# Mutations in a nanobody directed at a pyridoxamine 5'-phosphate oxidase family protein

The nanobody covered a largely hydrophobic stretch of helix and loop, bordered by strand residues and a few charged side chains, on a pyridoxamine 5'-phosphate oxidase family protein from Pseudoramibacter alactolyticus. All structures and effects on binding described here came from computation, and none was measured.

Target sequence: MDFERAARFWDEKAAAAPPEQKMPRAALEAKLDAFLAAHQTLALATGSGDRLRCTPLEYLWHEGKIYIFTEGGHKFDGLAHNAKVAAAVYEPDAGMNRLAGVQIAGTASVIAPNTATYQALCAVRGIDEAALKALPTPLYLLEIRLAQAELLFSEFKRAGYDSRQRLAVKS

Starting nanobody: EVQLVESGGGLVQAGGSLRLFCAASGFTLSRYIVAWLRQAPGKRREWVALIRFTGETEYADSVKDRFTISRDNAKNTVSLQMNSLKPEDTAIYFCARMDRNFRLLWGQGTQVTVSS

In silico complex, binder last:
Amino acid sequence: MDFERAARFWDEKAAAAPPEQKMPRAALEAKLDAFLAAHQTLALATGSGDRLRCTPLEYLWHEGKIYIFTEGGHKFDGLAHNAKVAAAVYEPDAGMNRLAGVQIAGTASVIAPNTATYQALCAVRGIDEAALKALPTPLYLLEIRLAQAELLFSEFKRAGYDSRQRLAVKS
Amino acid sequence: EVQLVESGGGLVQAGGSLRLFCAASGFTLSRYIVAWLRQAPGKRREWVALIRFTGETEYADSVKDRFTISRDNAKNTVSLQMNSLKPEDTAIYFCARMDRNFRLLWGQGTQVTVSS
């Protein structure tokens, strides 16, 4: 098994594709924005070395960033040593002609309580921050800045584009 | 309508016992973290006990070994058994549920008064 060749297959296909099969950047940005706004759950991949976690989490898409409130867990084993993360948001149980999903590569950071950002995200989610302080449950806020998104949508083919599109996200 | 209703509060002498109940309507309690909190006059609301959807429980140090939280999924209730009550346990006791998005739903509270 040539793992390096297998890993590069789609990158090489994309590089060789005719330019008219690539979606305009503005259209990809709009699609990504609409898709993330319409969904509520992602699978978050975290890890360092041999330690990997894939955690289903509810998220907020807000001002071009992904935000996740979480109590803790083994996702933090990786985040303690590696801020790079991956995430997937997708339509489950889709047929081949109805594929809809996004794979994200990005960087995670922890937003401290009592900051304007933490308070704003509590308001967006409907969280009463003061009431939660009365509970023993820690509530961490993760911010994920996107570096790259890969979009896989069957509908792109009907518009004359490759179903698989790549977007390098401007930081 | 989605509601939590507390009951079982009252006046009790120090050393006595009370059992509080938190009944849910319009939703299934076992899908949430459920907590008891209390607020004494002039003090901030403090947590007392919680039970997770896994059944795992946690208690504030001030009530550990005296209070027991439990859930009855068939009755859709959570209860708080309070033993060896002290005057400092006097407070309004609230039941709250926390959803997966950390939003809280509160009951209206039930008064517990422990006389010396």
């Amino acid at each position: 098994m040539d793992f390096e060749r297998a890993a590069r297959f789609w990158d090489e296909k994309a590089a060789a594709a005719p330019p008219e099969q690539k979606m305009p950047r503005a259209a990809l940005e709009a699609k990504l924005d609409a898709f993330l706004a319409a969904h509520q759950t992602l699978a978050l991949a975290t890890g360092s070395g041999d330690r990997l976690r894939c955690t289903p989490l509810e998220y907020l898409w807000h001002e071009g960033k992904i935000y996740i409130f979480t109590e803790g867990g083994h996702k933090f084993d990786g985040l303690a040593h590696n801020a790079k993360v991956a995430a997937a948001v997708y339509e489950p149980d889709a047929g081949m002609n109805r594929l809809a999903g996004v794979q994200i590569a990005g960087t995670a950071s922890v937003i401290a309580p009592n900051t304007a950002t933490y308070q704003a995200l509590c308001a967006v989610r409907g969280i009463d921050e003061a009431a939660l302080k009365a509970l023993p449950t820690p509530l961490y806020l993760l911010e994920i800045r996107l570096a790259q998104a890969e979009l896989l949508f069957s509908e792109f083919k009907r518009a004359g584009y490759d179903s698989r599109q790549r977007l390098a996200v401007k930081s | 309508e989605v509601q939590l209703v507390e009951s079982g509060g009252g006046l009790v002498q120090a050393g006595g016992s009370l059992r509080l109940f938190c009944a849910a309507s319009g939703f299934t309690l076992s899908r949430y973290i459920v907590a008891w909190l209390r607020q004494a006059p002039g003090k901030r609301r403090e947590w007392v006990a919680l039970i997770r959807f896994t059944g795992e429980t946690e208690y504030a140090d001030s009530v550990k070994d005296r209070f027991t939280i439990s859930r009855d999924n068939a009755k859709n209730t959570v209860s708080l058994q309070m033993n060896s009550l002290k005057p400092e346990d006097t407070a309004i006791y609230f039941c709250a549920r926390m959803d997966r998005n950390f939003r809280l739903l509160w009951g209206q509270g039930t008064q517990v008064t422990v006389s010396s």

Residues were numbered sequentially along each chain, without an antibody numbering scheme. In the starting model, binder framework residues L37, W47 and W106, together with L50 of CDR2, covered target A131, A134, L135 and P136. CDR3 reached from this patch to target F69, E58 and R125. Each mutant was compared with the parent sequence, meaning the best design up to that point.

## N101->T

Binder N101, in CDR3, hydrogen-bonded to target E58 and R125 and lay against the latter. Threonine was predicted to leave binding essentially unchanged, and the parent sequence was kept. T101 still touched R125 but formed neither hydrogen bond. Meanwhile, binder R100 settled against target E58, and binder R103 was no longer close to the like charge of R125. These shifts may have offset the loss, or the hydrogen bonds may have contributed little.

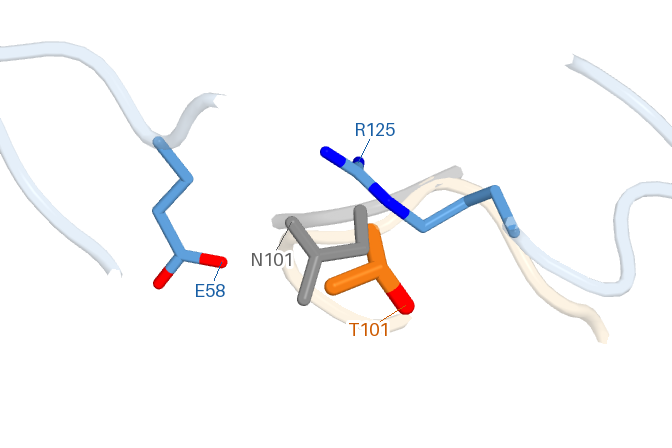
N101->T is shown beside target E58 and R125, with the old side chain in gray, the new one in orange and target residues in blue. The close-ups each come from a single predicted structure, whose polar contacts are dashed; a bond that most other predictions lack is treated as absent in the text.

## L50->Y

Binder L50, in CDR2, rested on target P136. The mutation was predicted to impair binding. No reliable binding pose emerged, so new contacts could not be assigned. The longer, rigid tyrosine may have fitted poorly against the proline ring.

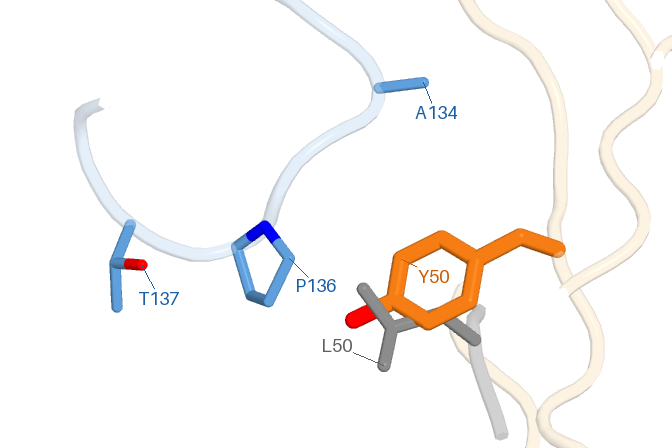
L50->Y is shown with target A134, P136 and T137.

## R52->N/E58->Y/N101->V

In CDR2, binder R52 formed a salt bridge with target E71, while the binder's own E58 only grazed target P136. Binder N101 supplied the hydrogen bonds to target E58 and R125. Together, the mutations were predicted to impair binding. The mutant could not be placed with confidence. Removing the salt bridge and hydrogen bonds at once may have been costly, but no single mutation could be blamed.

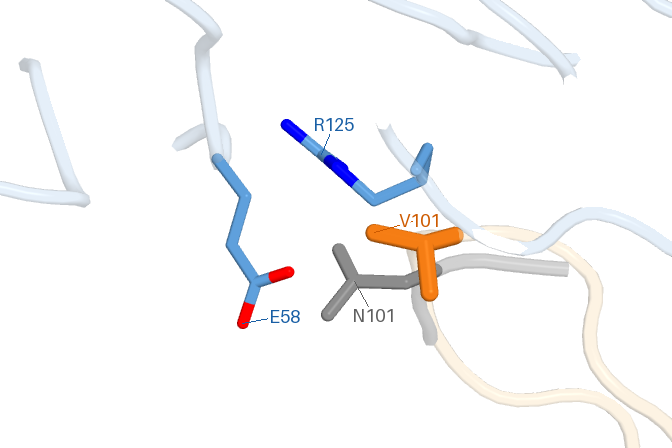
N101->V is shown with target E58 and R125.

## I33->L/N101->D/F102->M

Binder I33, in CDR1, made marginal contact with target E71. Next to the hydrogen-bonding N101, binder F102 nestled among target F69, T70, E71, I127 and L139. This combination was predicted to impair binding, and its pose was uncertain. Aspartate could have been repelled by target E58, and flexible methionine may have been a poor substitute for a flat ring.

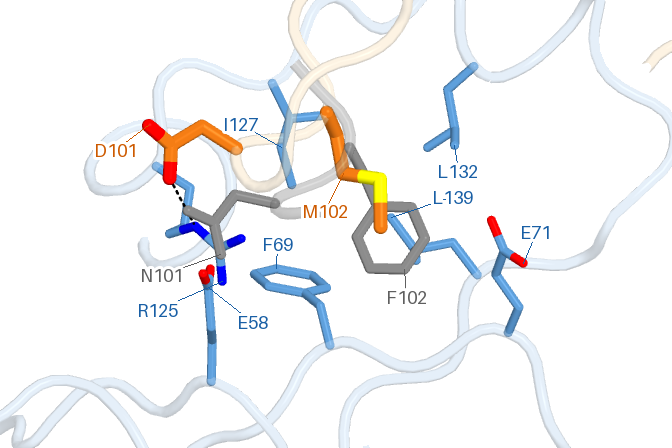
F102->M and N101->D are shown with target E58, F69, E71, R125, I127, L132 and L139.

## N101->Y/F102->I/L104->M

These CDR3 mutations replaced the binder's polar contact at N101, the ring of F102, and L104, which lay on target A131, L132 and L135. The prediction was for impaired binding. Without a dependable model the cause remained open, although reshaping both hydrophobic side chains could have loosened the loop's fit.

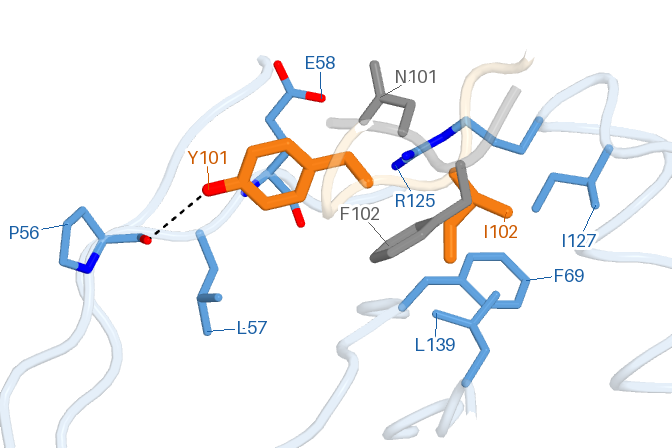
F102->I and N101->Y are shown with target P56, L57, E58, F69, R125, I127 and L139.

## A35->D/R100->Y/R103->K

Binder A35, in CDR1, and R100, in CDR3, only brushed target L135 and E58, respectively. Binder R103 lay against target G126 and hydrogen-bonded to the backbone of R125, near that residue's positive charge. The mutant was predicted to impair binding and yielded no convincing complex. Placing a charge beside hydrophobic L135 was one plausible cost, and removing the arginine near target E58 was another.

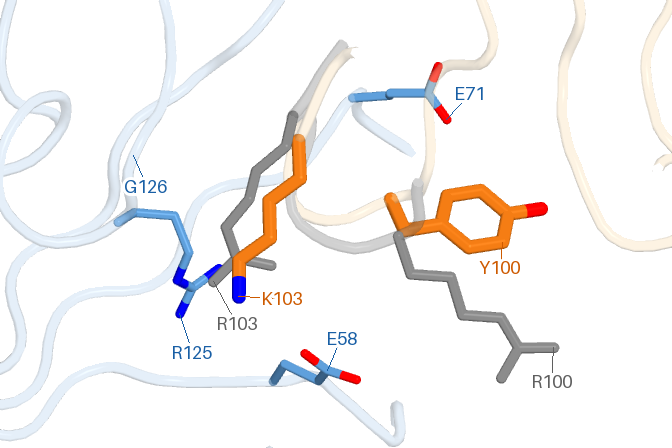
R100->Y and R103->K are overlaid on the parent pose, with target E58, E71, R125 and G126.

## I33->V/R52->T/F102->V

Binder I33, R52 and F102 all met target E71, through a light touch, a salt bridge and packing, respectively. Shortening all three was predicted to impair binding. The nanobody's position was left unresolved, possibly because the smaller residues gave up both the charge pair and much of the contact around target F69.

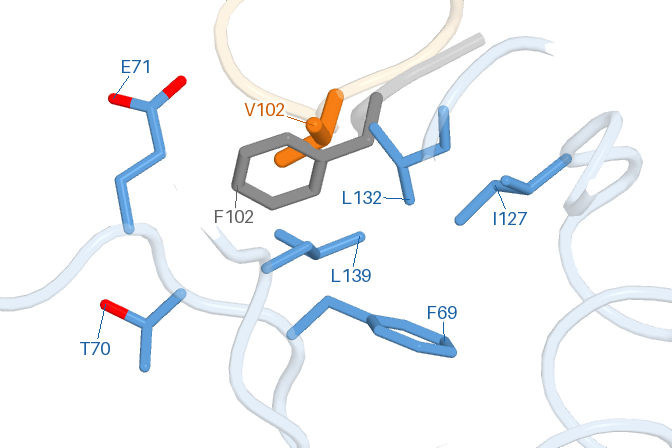
F102->V is shown with target F69, T70, E71, I127, L132 and L139.

## F102->L

Here the binder's ring among target F69, I127 and L139 was replaced on its own. Leucine was predicted to impair binding, and no trustworthy pose was obtained. Because leucine is also hydrophobic, the site probably favored the size or flat shape of phenylalanine. This fitted the results for mutants carrying methionine, isoleucine or valine here.

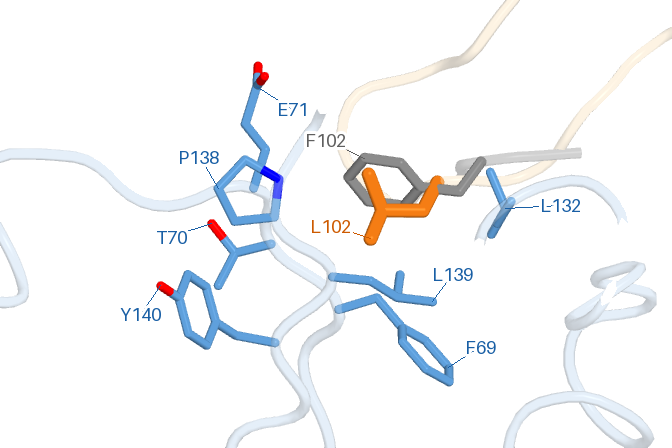
F102->L is shown with target F69, T70, E71, L132, P138, L139 and Y140.

## R100->Y/F102->I/R103->W

Binder R100 skimmed target E58, F102 occupied the site by F69, and R103 met R125 and G126. Exchanging all three was predicted to impair binding. The model was too uncertain to interpret. Loss of the F102 ring might have been enough, leaving the effects of the new aromatic residues unknown.

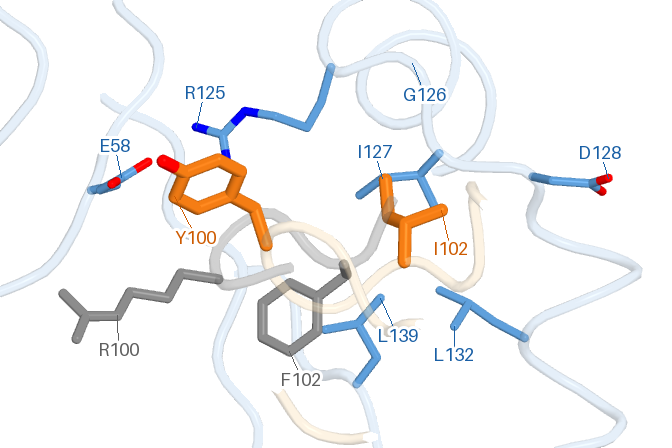
F102->I and R100->Y are overlaid on the parent pose, with target E58, R125, G126, I127, D128, L132 and L139.

## R103->L

Binder R103 contacted target G126 and the backbone of R125, despite the nearby like charge. Its replacement alone was predicted to impair binding. No well-defined pose remained. The long, polar arginine may have suited this stretch of target backbone better than leucine, whose side chain cannot form hydrogen bonds.

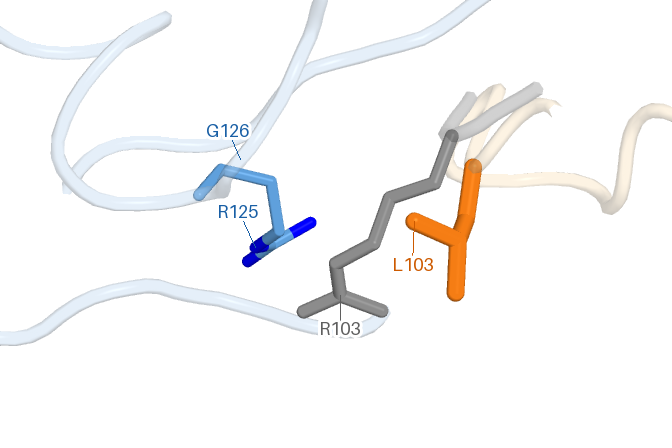
R103->L is overlaid on the parent pose, with target R125 and G126.

## E58->K

Binder E58 sat at the edge of the interface, scarcely reaching target P136. Reversing its charge was predicted to have little effect on binding, so the starting nanobody remained the parent sequence. K58 made no consistent target contact, which probably explained the tolerance.

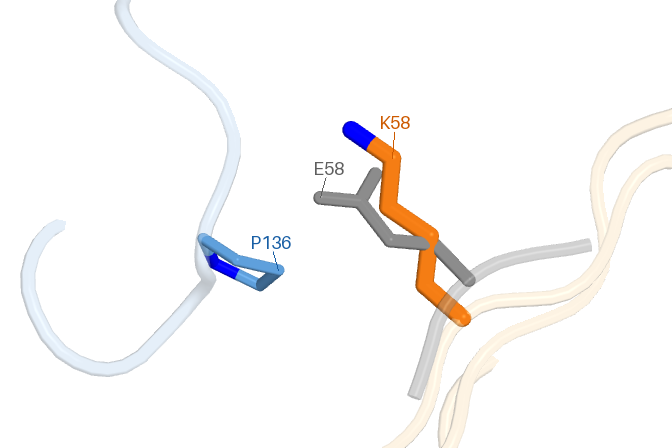
Binder E58->K is shown with target P136.

## I33->L

Binder I33 had only a glancing contact with target E71. Leucine was predicted to improve binding, and this mutant became the parent sequence. L33 lightly touched target T137 instead, while binder L104 lost its packing against target L135. These contacts did not explain the gain. The result did suggest that N101->D, F102->M or both had driven the earlier decline of I33->L/N101->D/F102->M.

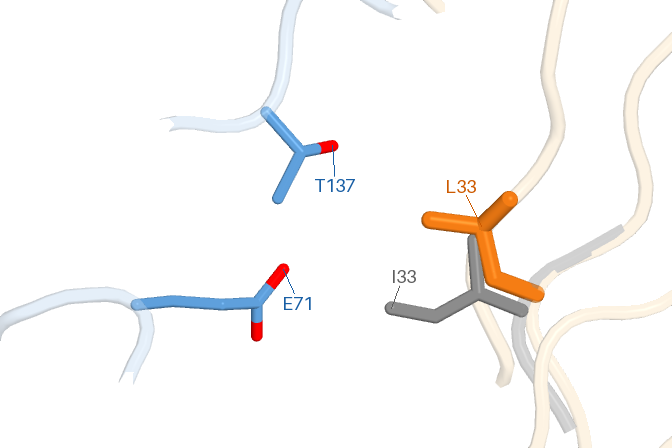
I33->L is shown with target E71 and T137.

## L33->F/L50->N/N101->R

In the new parent sequence, binder L33 grazed target T137, L50 rested on P136, and N101 hydrogen-bonded to E58 and R125. The combined mutations were predicted to improve binding and were all carried forward.

Binder F33 packed against target L135, whereas N50 hardly reached P136. Binder R101 lay along target E58 and R125, forming a salt bridge with the glutamate while approaching the arginine's like charge. Binder R103 lost its hydrogen bond to the R125 backbone. The added hydrophobic contact and charge pair may have outweighed these costs, although their contributions were not separated.

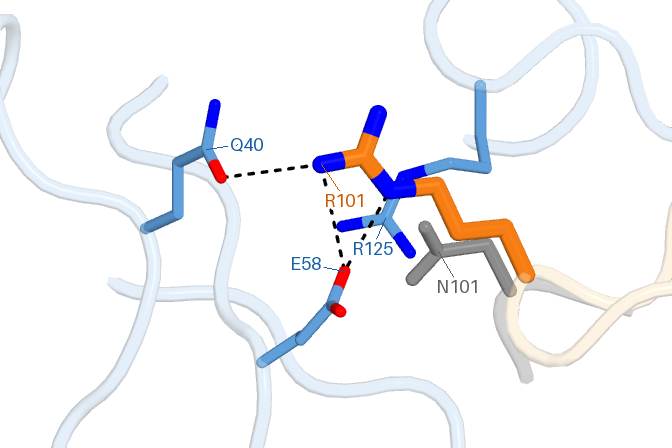
N101->R is shown with target Q40, E58 and R125.

## N50->L

Binder N50 was barely in contact with target P136. Returning to leucine was predicted to improve binding, and the mutant became the parent sequence. L50 again packed on the proline, apparently offering a better nonpolar match than asparagine while avoiding the bulk of tyrosine. The preceding gain therefore probably came from F33, R101 or both.

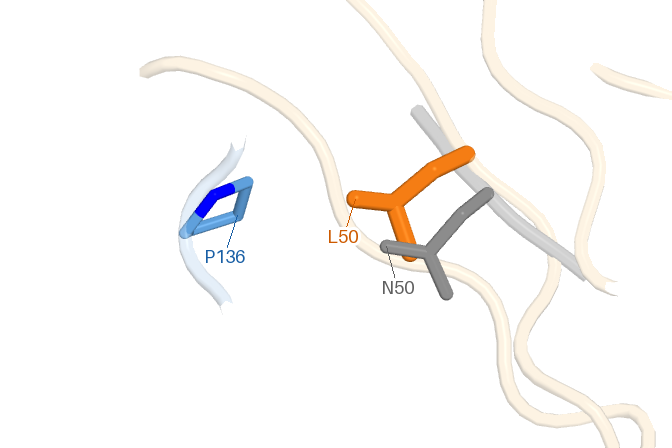
N50->L is shown with target P136.

## L104->R

In this parent sequence, binder L104 lay against target A131, L132 and L135. Arginine was predicted to impair binding severely and was not retained. No credible pose was found. The likely cause was a long, charged side chain forced onto a nonpolar helical patch that offered no compensating charge.

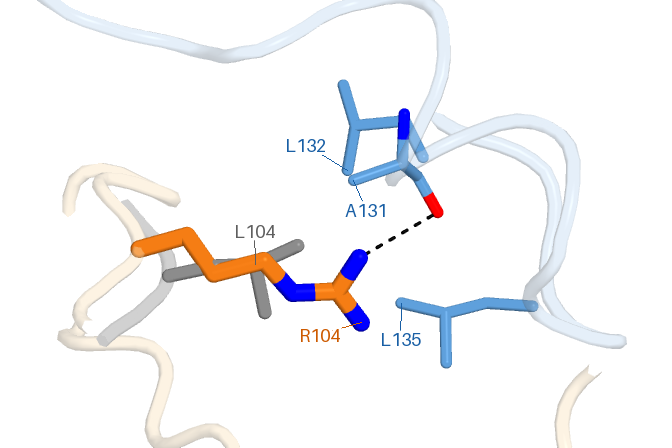
L104->R is shown with target A131, L132 and L135.

## Final design and preferences of the target

The best design differed from the start by I33->F/N101->R. It was predicted to bind far better, although confidence in its interface was only moderate.

Final nanobody: EVQLVESGGGLVQAGGSLRLFCAASGFTLSRYFVAWLRQAPGKRREWVALIRFTGETEYADSVKDRFTISRDNAKNTVSLQMNSLKPEDTAIYFCARMDRRFRLLWGQGTQVTVSS

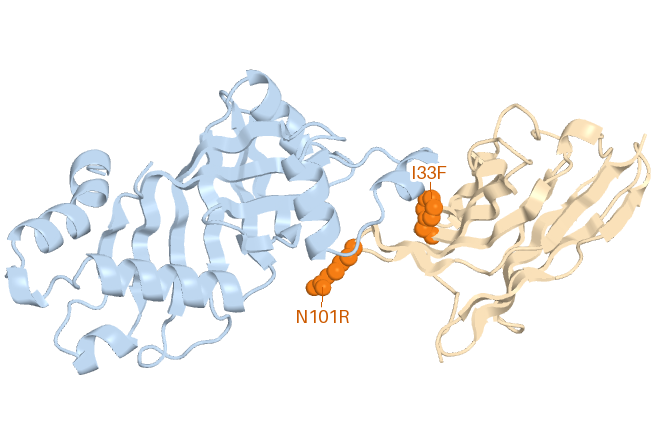
The whole final complex is shown with the target in pale blue, the binder in pale orange and side chains that differ from the start as orange spheres.

The predictions favored a hydrophobic core with closely matched shapes: phenylalanine at binder position 102 against target F69, I127 and L139, leucine at 104 on A131, L132 and L135, and leucine at 50 on P136. Binder L37, W47 and W106 completed this surface but were never varied.

The best design also placed binder F33 on target L135 and binder R101 beside target E58, two substitutions that were assessed only together. Arginine was preferred to leucine at binder position 103, while position 58 tolerated either charge. The starting salt bridge from binder R52 was not among the final contacts.

The predictions argued against aliphatic replacements for binder F102, tyrosine or asparagine at 50, leucine at 103 and, most strongly, a charged arginine at 104.